Side-chain changes in a minibinder against a TIGR02444 family protein

The binder covers a mostly helical surface of a TIGR02444 family protein from Alphaproteobacteria, where exposed leucines and aromatic rings lie among charged side chains. All structures here are computed models of the complex, and all binding outcomes are predictions rather than measurements.

Target sequence: MTDKDAEAFWEFSLSLYGKDGVAPACLALQDKQGADVNILLYLCYLVVTGHRLLDRSDMAVLMEKTDEIRSTVLAPMRALRRRLKTMAASNPMLEPVYRTAKDAELAAEKSQQFELVRHGRALGTPFPKDDDPAAHLRTAIHTFLDKRKTALDPESAQAINTVIMAAMQMRPARKQSGYGEE

Starting binder, 74 residues: MSKEDKEMVRRFLFHIRDADSPEELLKEFEYFANGGKPSRKTLYVLFRVAIRNLGFDPKSAAVLKEKLNALIDR

Here is the predicted structure of the unmutated complex.
Amino acid sequence: MTDKDAEAFWEFSLSLYGKDGVAPACLALQDKQGADVNILLYLCYLVVTGHRLLDRSDMAVLMEKTDEIRSTVLAPMRALRRRLKTMAASNPMLEPVYRTAKDAELAAEKSQQFELVRHGRALGTPFPKDDDPAAHLRTAIHTFLDKRKTALDPESAQAINTVIMAAMQMRPARKQSGYGEE
Amino acid sequence: MSKEDKEMVRRFLFHIRDADSPEELLKEFEYFANGGKPSRKTLYVLFRVAIRNLGFDPKSAAVLKEKLNALIDR
């Protein structure tokens, strides 16, 4: 397996996560729905660049195969970061430790993205070229959250819309204008 | 944006996730905007992210705008 495929996903996720409103939308889905943000970004990546969809069975396999880093590295690092934040509030000497812990956690998130690519490469199926990729991405996200559209709170529904709209901006342009931005 | 600048924005977004107050957010903005030496374009991205995360706090927003202006004023 080449690192180039995993780096492509990482760069895609940097660009998508940096788009207006996407980071808070992802955090809202994490907080309200328990969403794994890295998998959410991977679903976007597969639709936008790979023209592929994961079904419920694919998502279950992906969650299982990528659980080790999530449960044994990321979860403890998140707990440590939270503790350090509290301690640093009353002990300024811990501020550099807290800051380093945040950076280390982000590095572990990148490693988790590499695991997603490694295990997700064999998953998913293409969807018809004539289909609306935004509609497919919406269905995949609702499947991932295990929620029907009518069961979502307004904040989660808006967060999903924000992510999908931003992801669609990442698609290659079919026509080039002289004033294209991006 | 270069890959390095995109990673800086990702780091910034990750760091401000923990900010519980406008003061903490301003501290993170100063750390990245001043210490990280972003390009001008990236500096505006950091600012836009910070403003969006402040919510309604006109006093802190004014401080943030003042810091931005000082950095871009050459």

The binder's first helix lies across target Leu14, Tyr17 and Leu106. The following loop and second helix meet target Arg81, Lys85, Arg99 and Lys102, while the third helix reaches target Asp20. Every swap below is made in the binder.

1. With L13M+E28D+F32Q+R52S in the binder, predicted affinity falls steeply, and the starting design stays. No reliable complex emerges. Binder Leu13 originally rests against target Tyr17 and Ala23, Glu28 pairs with target Arg99 and Lys102, Phe32 grazes Arg99, and Arg52 pairs with target Asp20. Altered packing or shortened reach could contribute, but the four effects cannot be separated.

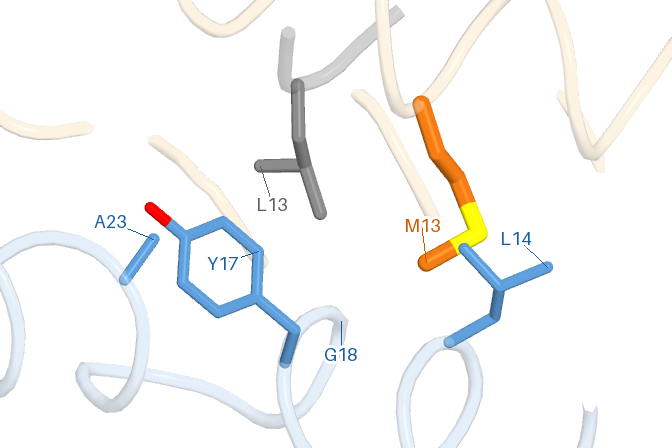
L13M beside target Leu14, Tyr17, Gly18 and Ala23, with the old side chain gray, the new one orange and target residues blue. Throughout, dashed lines are the polar contacts of just the one model drawn; the discussion ignores those that don't recur across predictions.

2. Modelling places F14S+E28Y far below the starting design, again without a dependable complex. Binder Phe14, in the first helix, covers target Lys102, Glu105 and Leu106, a surface that serine is probably too small to span. Tyrosine at binder position 28 also removes the charge that complements target Arg99 and Lys102.

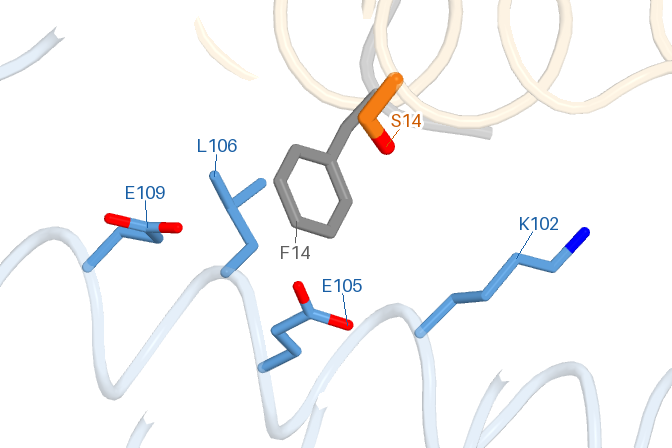
F14S, laid onto the earlier design's pose, with target Lys102, Glu105, Leu106 and Glu109.

3. R17Q+G55Q is predicted to enhance affinity and becomes the best design so far. Binder Arg17, at the end of the first helix, forms a salt bridge with target Glu105 but sits near the likewise positive target Arg81. Glutamine sheds both interactions and keeps the contact with target Leu27, so relief of repulsion may outweigh the lost bridge. Binder position 55 has no lasting target contact before or after, although its contribution is not isolated.

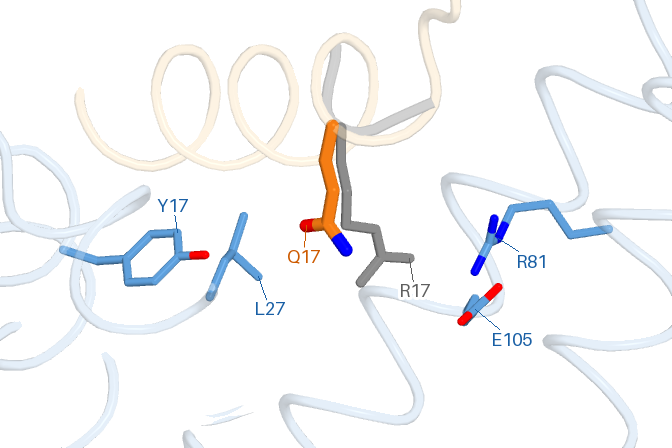
R17Q with target Tyr17, Leu27, Arg81 and Glu105.

4. For H15M+K27N, computed affinity drops far below that of the best design so far, and the swaps are discarded. Binder His15 hydrogen-bonds to target Arg99 and Asp103. Methionine cannot replace these polar contacts and engages only target Lys102, through packing and a backbone hydrogen bond. In the second helix, binder Asn27 loses the salt bridge of Lys27 to target Glu95, and neighbouring Glu28 releases target Lys102. The combined loss of polar partners plausibly explains the fall.

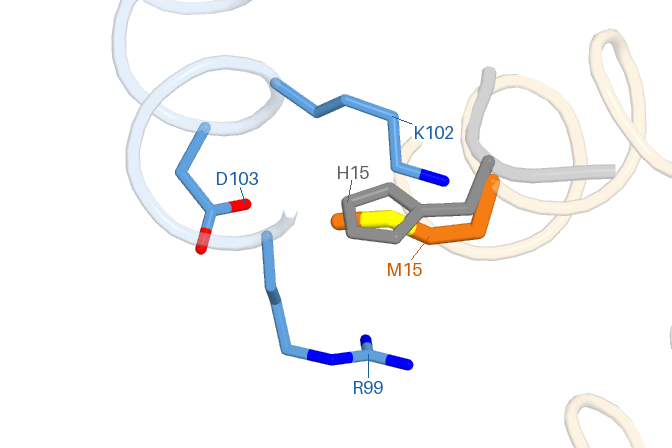
H15M with target Arg99, Lys102 and Asp103.

5. Introducing V9M+R11Q+L13F+F32Y sharply lowers predicted affinity, so the design is unchanged. The model settles on no trustworthy arrangement. Glutamine removes the charge with which binder Arg11 pairs with target Asp103, and phenylalanine may fit poorly where binder Leu13 meets target Tyr17 and Ala23. Binder positions 9 and 32 have little or no target contact beforehand.

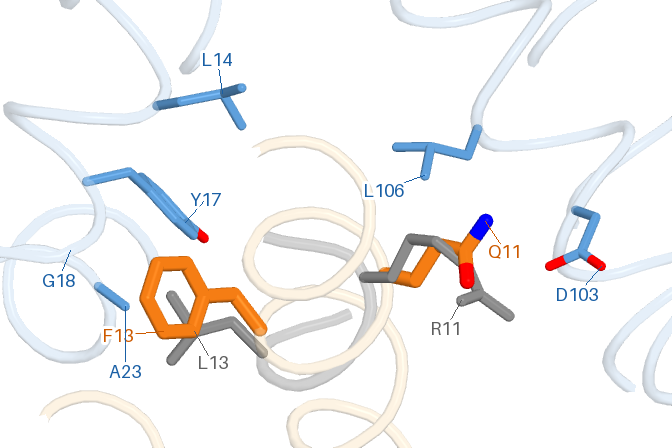
L13F and R11Q with target Leu14, Tyr17, Gly18, Ala23, Asp103 and Leu106.

6. The prediction places F14M+D20E+F47K+R52G above the best design so far, and all four swaps are carried forward. Binder Met14 covers the same target Lys102, Glu105 and Leu106 as phenylalanine, and its flexible chain may adapt better to them. In the loop, binder Glu20 preserves the salt bridge to target Lys85. In the third helix, position 47 stays clear of the target, and Gly52 removes an arginine that by now only brushes target Asp20 and Gly21. Binder His15 trades a hydrogen bond to target Arg99 for a backbone one to Lys102. These modest changes do not single out a cause.

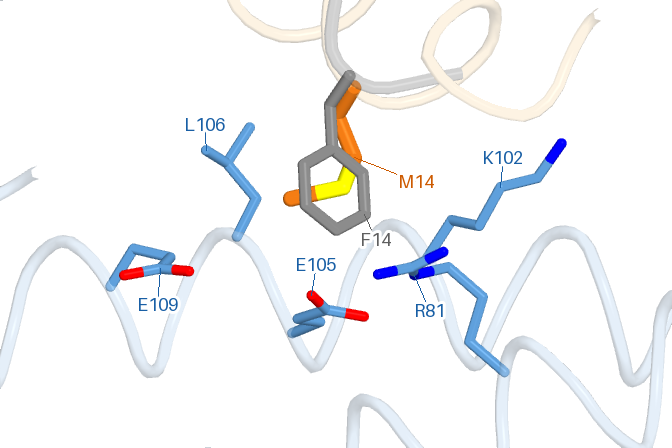
F14M with target Arg81, Lys102, Glu105, Leu106 and Glu109.

7. K3L+V63E is predicted to be roughly neutral for affinity and is not retained. Binder Leu3 still leans on target Glu11 but lacks the lysine's salt bridges to target Glu7 and Glu11. Meanwhile binder Glu7 gains one to target Lys110, which may compensate. Binder position 63, in the fourth helix, stays off the interface.

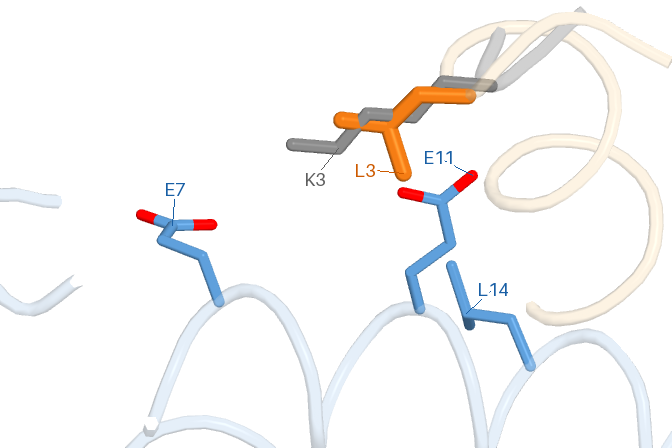
K3L with target Glu7, Glu11 and Leu14.

8. For S21N+A61K, modelled affinity stays about level, and the best design so far stands. Neither binder position, one in a loop and one in the fourth helix, holds a contact with the target before or after. The salt bridge from binder Arg48 to target Asp20 disappears at no evident cost, suggesting that it matters little.

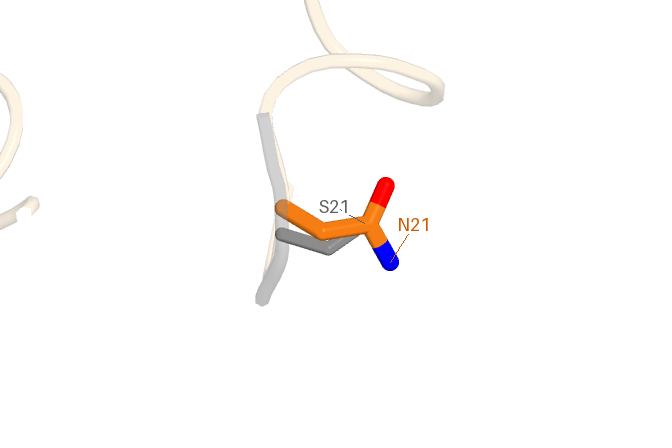
S21N, with no target residue near enough to be drawn.

9. With M1N+K3N+R10T+M14R in place, predicted affinity falls, and the swaps are dropped. Binder Arg10 stretches across target Leu14, Tyr17 and Leu106, whereas the shorter threonine reaches only Leu14. Binder Arg14 gains salt bridges to target Glu105 and Glu109, but leaves Lys102 and Leu106 and approaches the positive target Arg78. Binder Asn3 hydrogen-bonds to target Glu11 in place of the lysine's salt bridges, and position 1 remains free. The new charge pairs apparently fail to repay these losses, notably the cover over target Leu106.

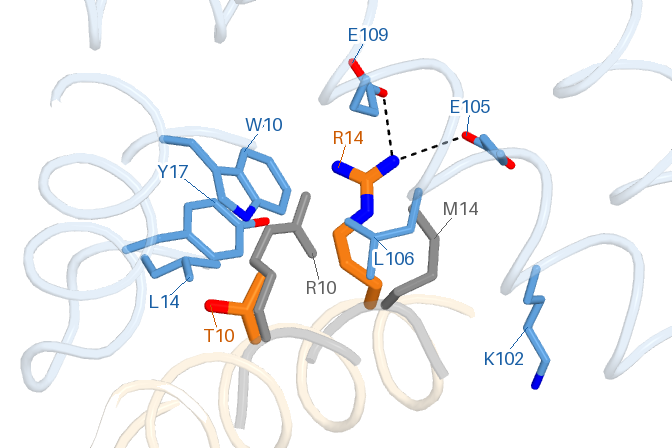
M14R and R10T with target Trp10, Leu14, Tyr17, Lys102, Glu105, Leu106 and Glu109.

10. Modelling puts E7Y+E20W about level with the best design so far, which is kept. Binder Glu7 hydrogen-bonds to target Trp10 and touches Leu14, while tyrosine instead lies against Trp10 and Leu106. Binder Trp20 only skims target Lys85, giving up the salt bridge. Either both positions are tolerant or new nonpolar contact offsets the lost polar bonds.

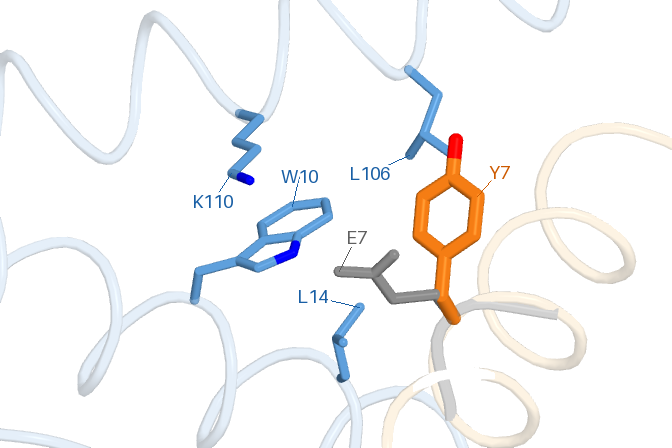
E7Y with target Trp10, Leu14, Leu106 and Lys110.

11. H15F+E24Y is predicted to reduce affinity greatly and is set aside. Binder Phe15 lies against target Lys102 and Asp103 but, like methionine earlier, cannot hydrogen-bond to Asp103. In the second helix, binder Tyr24 gains hydrogen bonds to target Tyr98 and Lys102 while surrendering the glutamate's salt bridge to Lys85. This charged patch seems to prefer the original polar partners to larger rings.

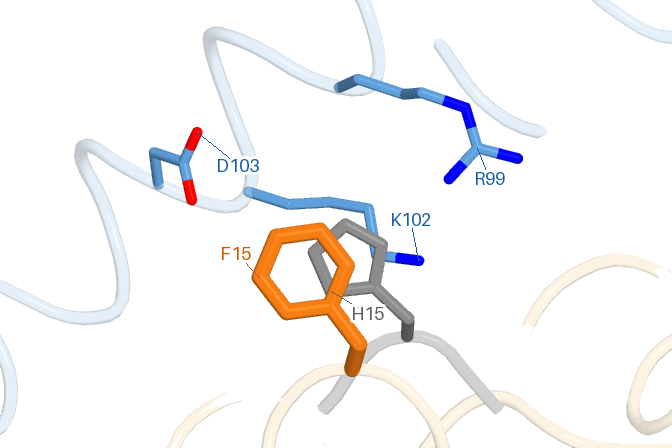
H15F with target Arg99, Lys102 and Asp103.

12. For K6Y+L13V+M14R+E24W, computed affinity falls far below that of the best design so far, which remains in place. No credible complex is found. The swaps replace binder Lys6, which touches target Leu14 and hydrogen-bonds to Ser15, shorten Leu13, add charge at position 14 and remove the Glu24 partner of target Lys85. Any of these could be responsible.

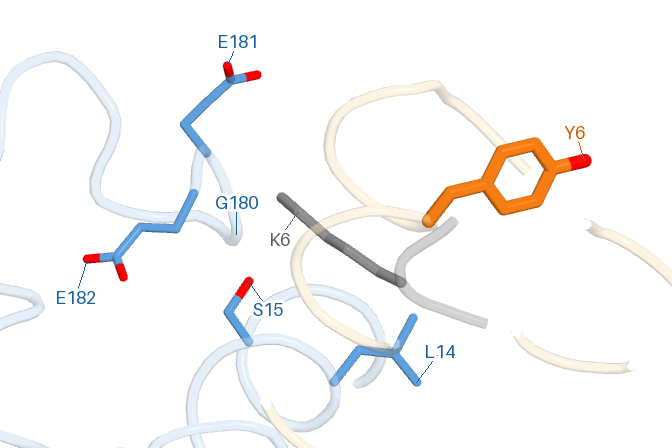
K6Y, laid onto the earlier design's pose, with target Leu14, Ser15, Gly180, Glu181 and Glu182.

13. Putting M14S+E24F into the binder causes a large predicted loss of affinity, and neither swap is kept. The binder finds no well-defined placement. Serine probably leaves target Leu106 and its neighbours poorly covered, while phenylalanine offers target Lys85 no countercharge. Both changes resemble earlier unfavourable ones, though neither is tested alone.

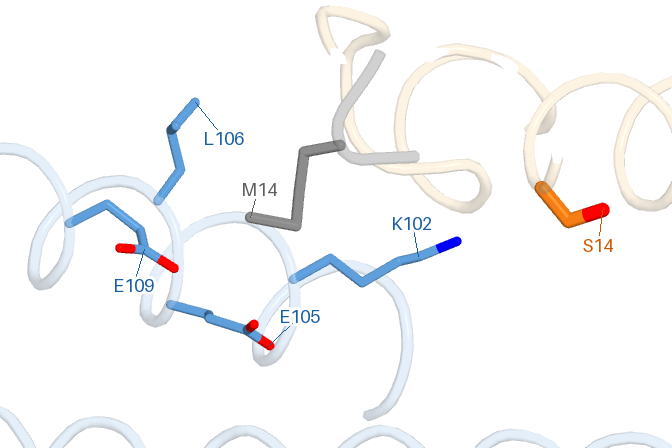
M14S, laid onto the earlier design's pose, with target Lys102, Glu105, Leu106 and Glu109.

14. The prediction ranks R10Y+D18Y far beneath the best design so far, so both are discarded. Binder Tyr10 keeps the arginine's packing partners and adds target Trp10, yet binder Lys6 loses hold of target Leu14 and Ser15, and Met14 leaves target Lys102. In the loop, binder Tyr18 touches target Leu27 and hydrogen-bonds to Arg81, but forfeits the aspartate's salt bridge to Arg81 and hydrogen bond to Tyr98. The rings may displace their neighbours while leaving a target charge less well paired.

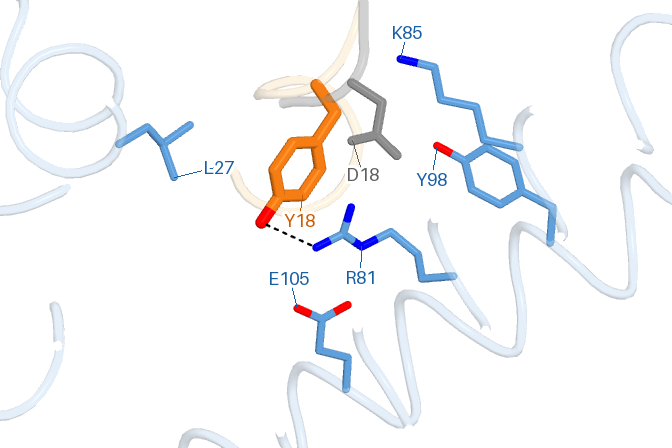
D18Y with target Leu27, Arg81, Lys85, Tyr98 and Glu105.

15. K6R+E20M+E28A+Y31F is predicted to weaken binding severely and is not adopted. No reliable complex forms. The swaps remove two binder acids facing target Lys85, Arg99 and Lys102, enlarge the side chain beside target Ser15, and strip the hydroxyl from binder Tyr31, which rests on Arg99. Since losing the charge at position 20 is tolerated in candidate 10, binder Glu28 is the likelier suspect of the two acids.

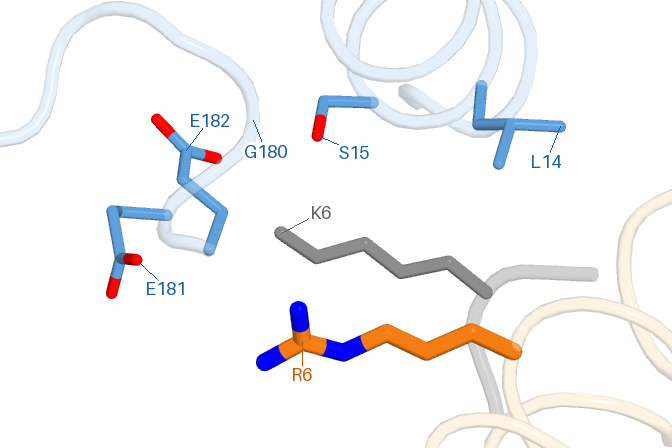
K6R, laid onto the earlier design's pose, with target Leu14, Ser15, Gly180, Glu181 and Glu182.

The best design overall is candidate 6, which carries F14M+R17Q+D20E+F47K+R52G+G55Q. It is predicted to bind far better than the starting design, with a confidently modelled interface.

Final sequence: MSKEDKEMVRRFLMHIQDAESPEELLKEFEYFANGGKPSRKTLYVLKRVAIGNLQFDPKSAAVLKEKLNALIDR

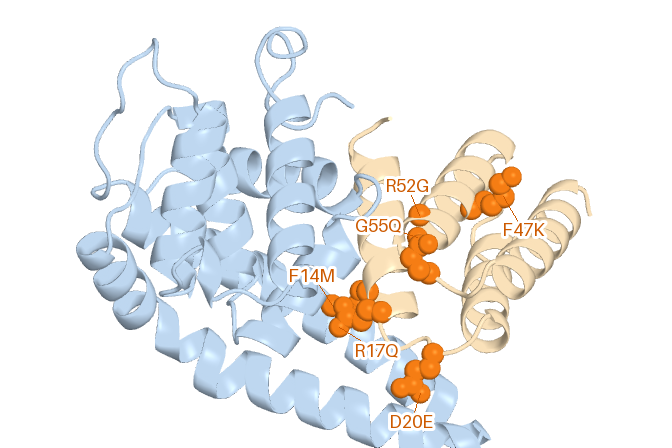
The final complex, with the target pale blue, the binder pale orange and side chains that differ from the start as orange spheres.

Because swaps always come in groups, the preferences at individual positions are inferences. Along the binder's first helix, the predictions favor close cover of target Leu14, Tyr17, Ala23 and Leu106, supplied by the long chains of Lys6 and Arg10, leucine at 13 and a sizeable nonpolar residue such as methionine at 14. They favor Arg11 and His15 as polar partners for target Asp103, and neutral glutamine at 17 near target Arg81. Acidic binder residues at 18, 24 and 28 suit target Arg81, Lys85, Arg99 and Lys102, while binder positions 3, 7 and 20 appear more forgiving. The predictions argue against serine or arginine at 14, nonpolar replacements for His15, and aromatic rings in place of Asp18, Glu24 or Glu28, even where a ring makes new contacts.